Designing a minibinder against a DUF2141 domain-containing protein

The target is a DUF2141 domain-containing protein from Putridiphycobacter roseus, possibly just one domain of it. Its site spans helices, strands and loops, mixing charged and nonpolar side chains.

Target sequence: MSLSFGQLKGEIATDKRPLLQPFDFEIVGSKNAILVFNITVNEKGDVVTCELDKMATTGYSTPNMVKGKNKIKAELKFVADTMYPQFHRGTVTITVQKAD

Starting binder, 81 residues: QLQQFEQMMQMLAAAGGAGAGNPKNPAMRRRVRLQNQLYETPIGRRYLRQLEREDRRQDRRLERLAALGLDPEQEEEAEED

A model of the two together, with the target as the first chain:
Amino acid sequence: MSLSFGQLKGEIATDKRPLLQPFDFEIVGSKNAILVFNITVNEKGDVVTCELDKMATTGYSTPNMVKGKNKIKAELKFVADTMYPQFHRGTVTITVQKAD
Amino acid sequence: QLQQFEQMMQMLAAAGGAGAGNPKNPAMRRRVRLQNQLYETPIGRRYLRQLEREDRRQDRRLERLAALGLDPEQEEEAEED
Repeated sequence: MSLSFGQLKGEIATDKRPLLQPFDFEIVGSKNAILVFNITVNEKGDVVTCELDKMATTGYSTPNMVKGKNKIKAELKFVADTMYPQFHRGTVTITVQKAD
Repeated sequence: QLQQFEQMMQMLAAAGGAGAGNPKNPAMRRRVRLQNQLYETPIGRRYLRQLEREDRRQDRRLERLAALGLDPEQEEEAEED
């Protein structure tokens, strides 16, 4: 899980849009889970919508979902450039590791 | 309608051909211009509003679930009536 290339998919990944800052796709939570969010990124590189994909997410709980969604909205940022669509869609996969 | 709009946008991004994802590729620039124009149509604006409504609805649901100590599967049971 130290290789991160599969954590971003969709149009953002196809267009190879770079992250503006480091983002850790792994969090510590109450139980192991894989959370998948559908996101929209604006031309400034900010996440403007973020919705859990219930069909793709496994092993989730409300605390993990809140933590993951809040982290994405607060910390996930992409390079701003008008070469990308004004509403750039993608998916983000966050792995939740249970605390020992 | 909105599902078809989403599928069309995904198909445009995937059908970029040779040089897809290359920011200097003229075909990518033309595709992005088309996508931006499509978002400005009535159907595109409705799709964007739906994304925003779904995000807000999910936020409210998570706040309620957190207050009740429930997981999303239990929310689905509570919505059945």

All structures and outcomes here are computed from predicted interfaces, not measured. Mutations are always in the binder, and target residues are marked as such. Each trial modifies the running best and is compared with it; the running best stays unless a replacement is named.

Trial 1. What do Y39A and D55S do? Y39 packs against target F87 and hydrogen-bonds to its backbone, while D55 forms salt bridges with target K69 and K73. Result: The modelled interface deteriorates. A39 hardly reaches the target, and S55 keeps only a hydrogen bond to the target C50 backbone. Lost packing and lost charge pairing may both matter.

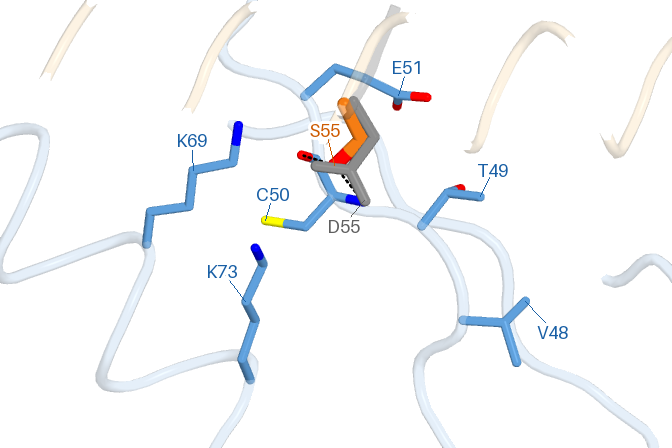
D55S near target C50, K69 and K73, with the old side chain gray, the new one orange and target residues blue. Dashes in these pictures mark polar contacts in a single prediction; the text follows the consensus of the predictions, so the two can differ.

Trial 2. What about Y47E with D55Q? Y47 only grazes target R89, and D55 pairs with both target lysines. Result: Binding is predicted to be far worse. E47 gains a salt bridge to target R89, but neutral Q55 loses both of its own, and Y39 loses its backbone hydrogen bond. One new charge pair apparently cannot compensate.

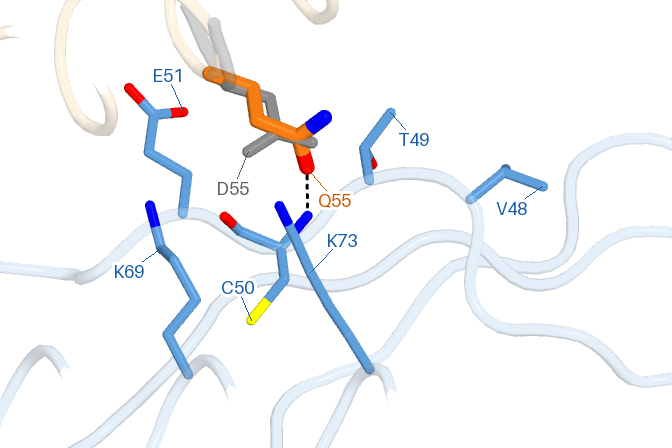
D55Q beside target T49, C50, K69 and K73.

Trial 3. How do Q10D and M28F fare? Q10, in helix 1, brushes target E11; M28, in helix 2, lies against target D15, M83 and Y84. Result: The modelled interface improves, making this the running best. D10 forms a salt bridge with target R89, and F28 packs against target D15 and M83. The charge pair, the rigid ring or both may help.

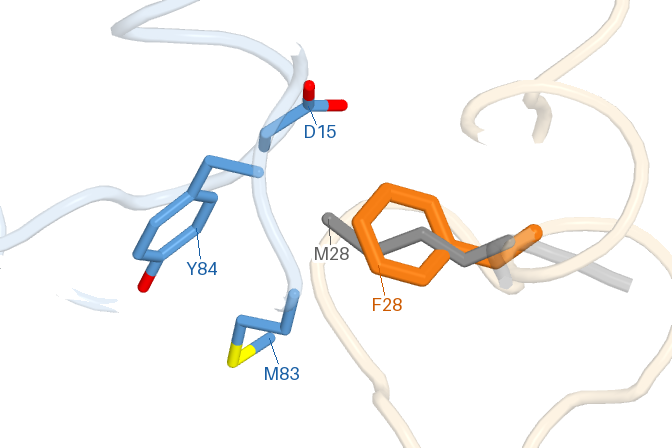
M28F beside target D15, M83 and Y84.

Trial 4. What follows from V32L and L62D? V32 sits against target M83, Y84 and P85, and L62 against target M65 and V66. Result: The predicted effect is strongly negative. L32 keeps the same partners, while D62 gains a salt bridge to target K69 but loses target V66. A carboxylate probably suits this nonpolar patch poorly, though the larger L32 may also disturb its neighbors.

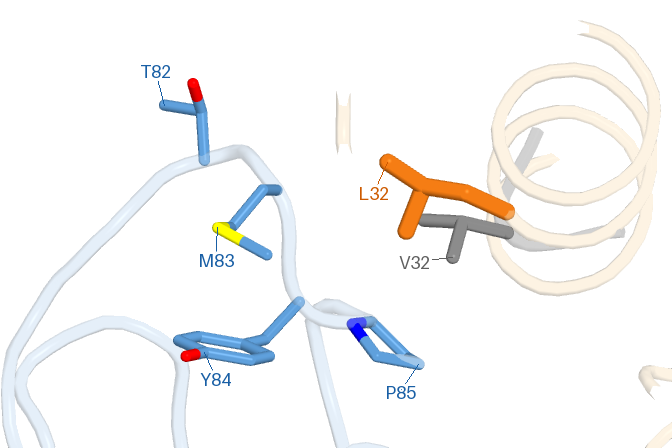
V32L beside target M83, Y84 and P85.

Trial 5. What happens with G21A, D55E and P72G? Loop residue G21 scarcely meets the target, D55 pairs with target K69 and K73, and P72 rests on target Y60 and M65. Result: The design is predicted to bind worse. A21 touches target D15, G72 loses proline's packing, and E55 keeps only the bridge to target K73. Length, as well as charge, may matter at 55.

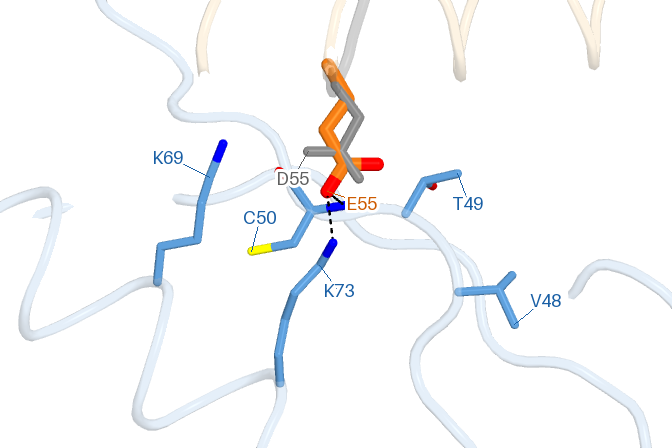
D55E beside target C50, K69 and K73.

Trial 6. What do E40N, L48I and Q58E bring? E40 hydrogen-bonds to target Q86, L48 packs against target F87, and Q58 hydrogen-bonds to target K69 and the target L52 backbone. Result: The trio is predicted to improve binding and becomes the running best. N40 and I48 keep those contacts. E58 retains the backbone bond and forms a salt bridge with target K69, plausibly outweighing repulsion from target E51, although no mutation is tested alone.

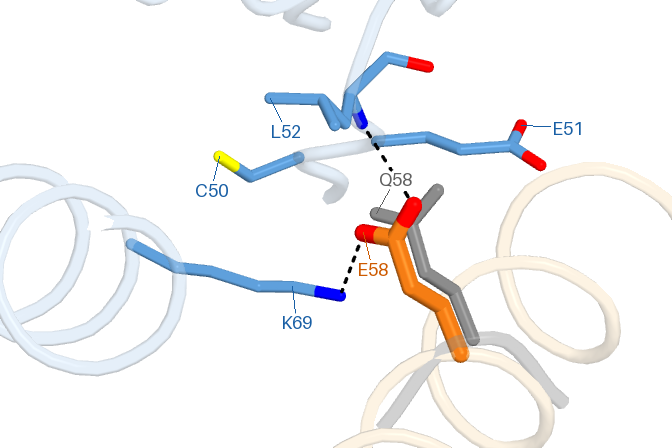
Q58E beside target E51, L52 and K69.

Trial 7. How does the design respond to G21H and V32Y? G21 has little target contact, and V32 lies against target Y84 and P85. Result: The modelled interface deteriorates sharply. H21 reaches target K16 and Y32 hydrogen-bonds to target D15, but A20 and F28 lose contacts. The added bulk may displace these neighbors.

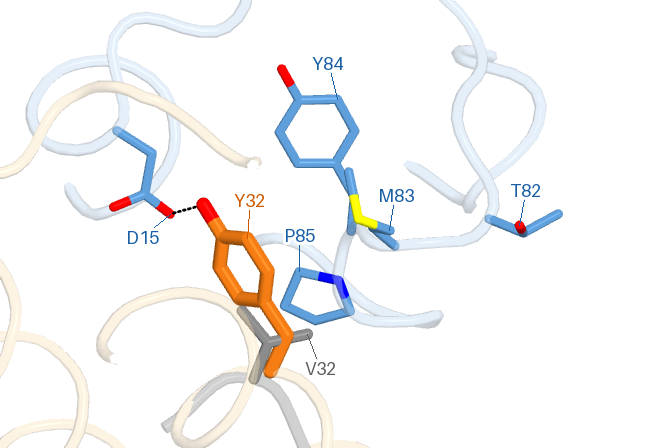
V32Y beside target D15, M83, Y84 and P85.

Trial 8. What comes of R31E and Q35F? R31 forms a salt bridge with target D15, and Q35 packs against target P85. Result: The pair is predicted to be very harmful. No reliable pose emerges, so the new contacts are unknown. An acid facing target D15 could be repelled, but F35 may share the blame.

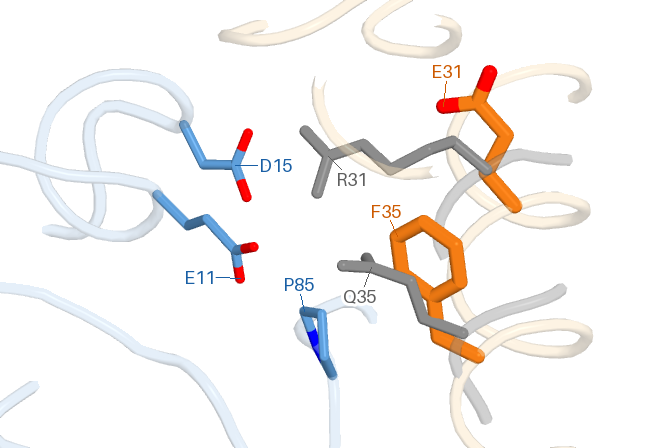
Q35F and R31E with target E11, D15 and P85.

Trial 9. Where do N36L, Y39D and I48V lead? N36 and Y39 hydrogen-bond to the backbone of target Q86 and F87 respectively, and I48 packs against target F87. Result: Predicted binding is much worse, and the binder's placement is uncertain. Leucine cannot make a side-chain hydrogen bond, and D39 and V48 offer less nonpolar surface, so the hold on this target loop may weaken.

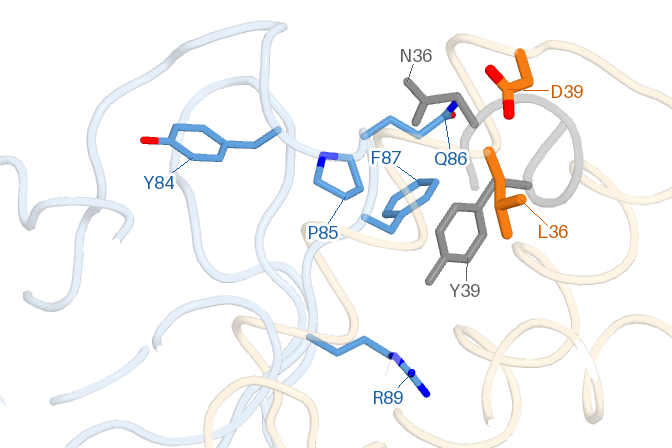
Y39D and N36L, laid onto the earlier design's pose, near target Q86 and F87.

Trial 10. What about N36Q with P72N? N36 bonds to the target Q86 backbone, and P72 packs against target Y60 and M65. Result: The predicted effect is negative. Q36 now hydrogen-bonds to the target Y84 backbone, while N72 trades proline's packing for contact with target T62. As in trial 5, losing that packing may be costly.

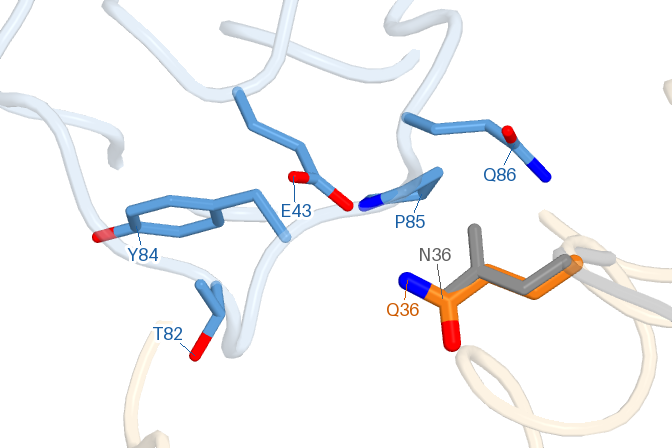
N36Q beside target Y84, P85 and Q86.

Trial 11. How do F28M and L51K perform? F28 rests on target D15 and M83, and L51 on target T49. Result: They are predicted to impair binding. M28 exchanges target M83 for Y84, and K51 shifts to target F87. This fits a preference for phenylalanine at 28, though the lysine confounds the comparison.

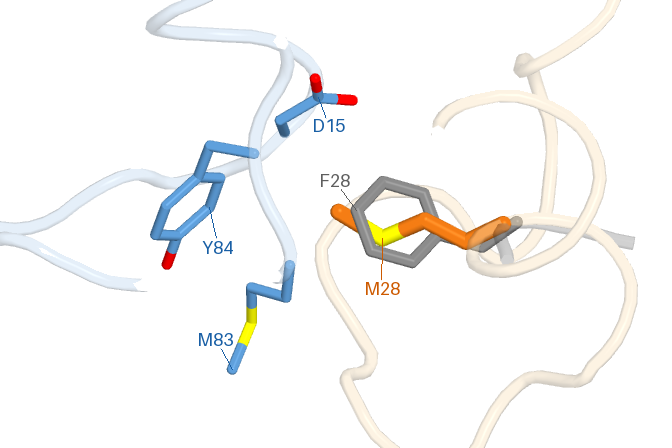
F28M beside target D15, M83 and Y84.

Trial 12. What is the effect of N40S, E58Y and A66N? N40 hydrogen-bonds to target Q86, E58 bonds to target L52 and K69, and A66 grazes target T62. Result: The modelled interface deteriorates. N66 packs against target T62, but S40 falls short of its partner and Y58 makes only packing contacts. The missing polar bonds are a likely cause.

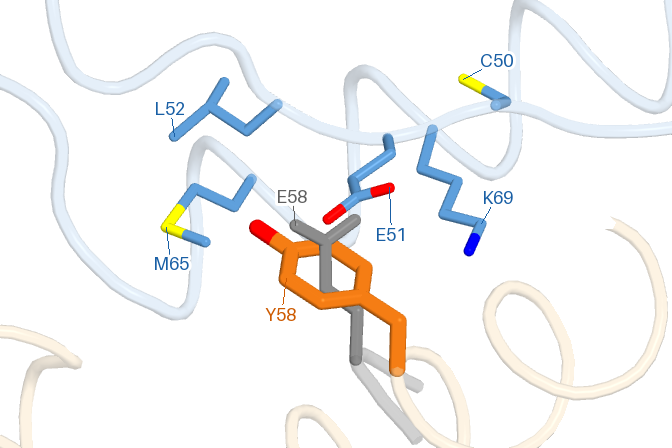
E58Y beside target E51, L52 and K69.

Trial 13. What happens with D10A and Y39F? D10 pairs with target R89, and Y39 bonds to the target F87 backbone. Result: The design is predicted to bind far worse. A10 has no lasting contact, and F39 still packs against target F87 but lacks the hydroxyl for that bond. Two polar anchors disappear together, so their shares cannot be separated.

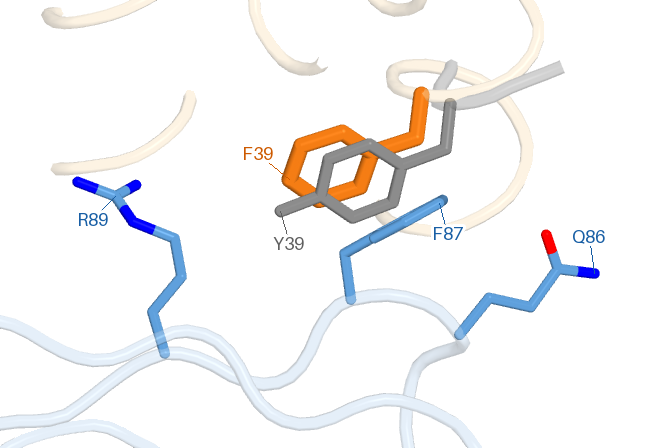
Y39F beside target Q86, F87 and R89.

Trial 14. What do G21L and E58R do? G21 hardly meets the target, while E58 lies near target E51 and bonds to target L52 and K69. Result: The predicted effect is negative. L21 finds no consistent partner, and R58 only packs against target E51. Relieving the like-charge contact apparently does not repay the lost bonds.

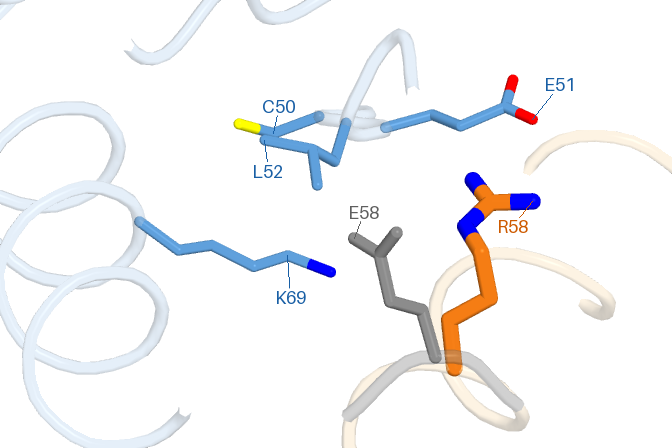
E58R beside target E51, L52 and K69.

Trial 15. How do F28Y, Q35V and D59E fare? F28 packs against target D15 and M83, Q35 against target P85, and D59 pairs with target K69 and K73. Result: Binding is predicted to be worse. Y28 adds a hydrogen bond to target D15 and V35 keeps its contact, but E59 loses the bridge to target K69. The longer acid may fit these lysines less well.

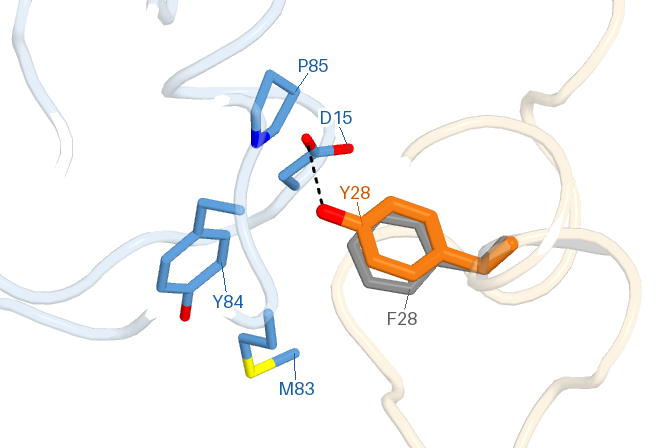
F28Y beside target D15 and M83.

Trial 16. What follows from Y47K and D59N? Y47 brushes target R89, and D59 bridges both target lysines. Result: The modelled interface deteriorates greatly. K47 makes no stable contact, and N59 has just a hydrogen bond to target K69. Lost charge pairing probably hurts; Y47, also replaced in trial 2, may matter in ways its contacts do not show.

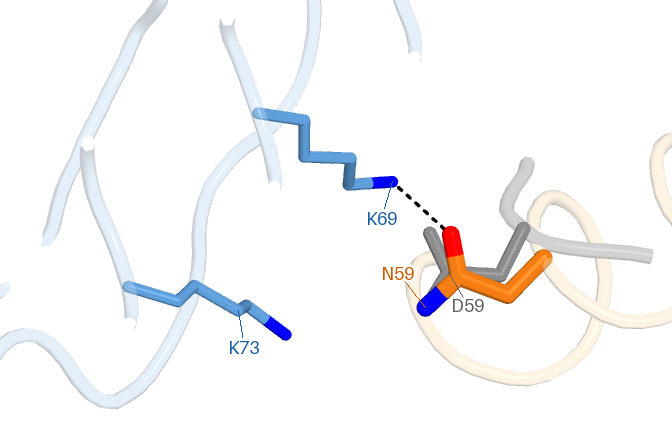
D59N beside target K69 and K73.

Trial 17. What about M9F and A13R? M9 makes a backbone hydrogen bond to target R89, and A13 packs against target E11. Result: The pair is predicted to be harmful. Both new residues merely skim target E11, and D10 loses its salt bridge. The larger side chains may shift helix 1.

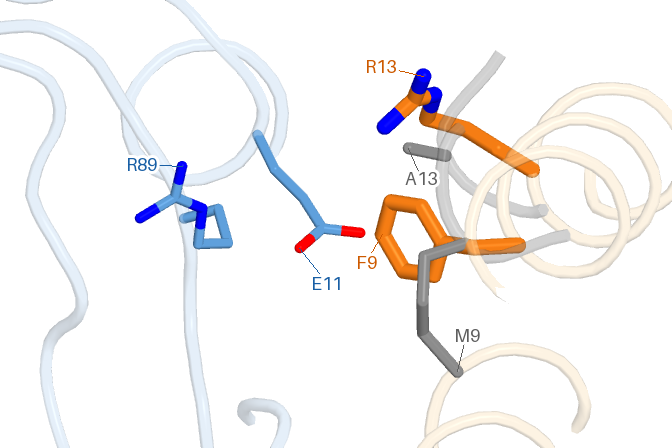
A13R and M9F near target E11 and R89.

Trial 18. What comes of I48R and E58L? I48 packs against target F87, and E58 bonds to target L52 and K69. Result: The mutations are predicted to impair binding. R48 still touches target F87, while L58 packs against target E51 and K69 without either bond. Again, packing seems a poor substitute for glutamate's polar contacts.

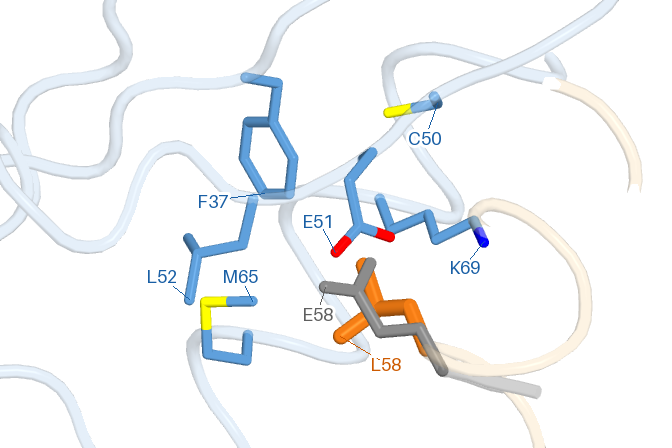
E58L beside target E51, L52 and K69.

Trial 19. Where do A13R, F28V and L51N lead? A13 touches target E11, F28 target D15 and M83, and L51 target T49. Result: The predicted effect is strongly negative. R13 pairs with target E11 but approaches the like-charged target R89, to which N51 hydrogen-bonds. V28 loses regular contact and D10 its salt bridge, losses that probably outweigh the gains.

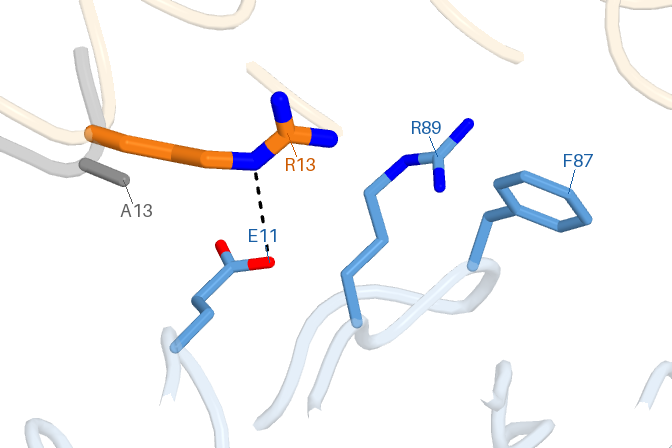
A13R beside target E11 and R89.

The overall best design comes from trial 6, carries Q10D, M28F, E40N, L48I and Q58E, and is predicted to bind better than the start, with a confidently modelled interface.

Final sequence: QLQQFEQMMDMLAAAGGAGAGNPKNPAFRRRVRLQNQLYNTPIGRRYIRQLEREDRREDRRLERLAALGLDPEQEEEAEED

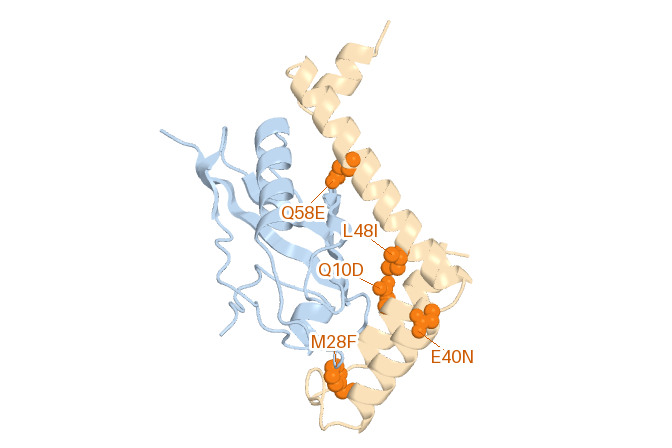
The final complex, with the target pale blue, the binder pale orange and side chains that differ from the start as orange spheres.

What does this target want? Since mutations always come in groups, each preference is an inference. The predictions favor an acidic face on binder helix 3: short D55 and D59 toward target K69 and K73, and E58 reaching target K69 and L52. Elsewhere they favor D10 opposite target R89 and R31 opposite target D15.

Along the target loop from M83 to F87, they favor phenylalanine at binder position 28, a compact valine at 32, hydrogen bonding from N36, Y39 and N40, and nonpolar I48. Binder L62 and P72 supply packing around target M65.

The predictions disfavor neutralizing or lengthening the aspartates, enlarging binder A13, G21 or V32, and putting a charge at 47 or 62. A new contact seldom appears to pay when established ones are lost with it.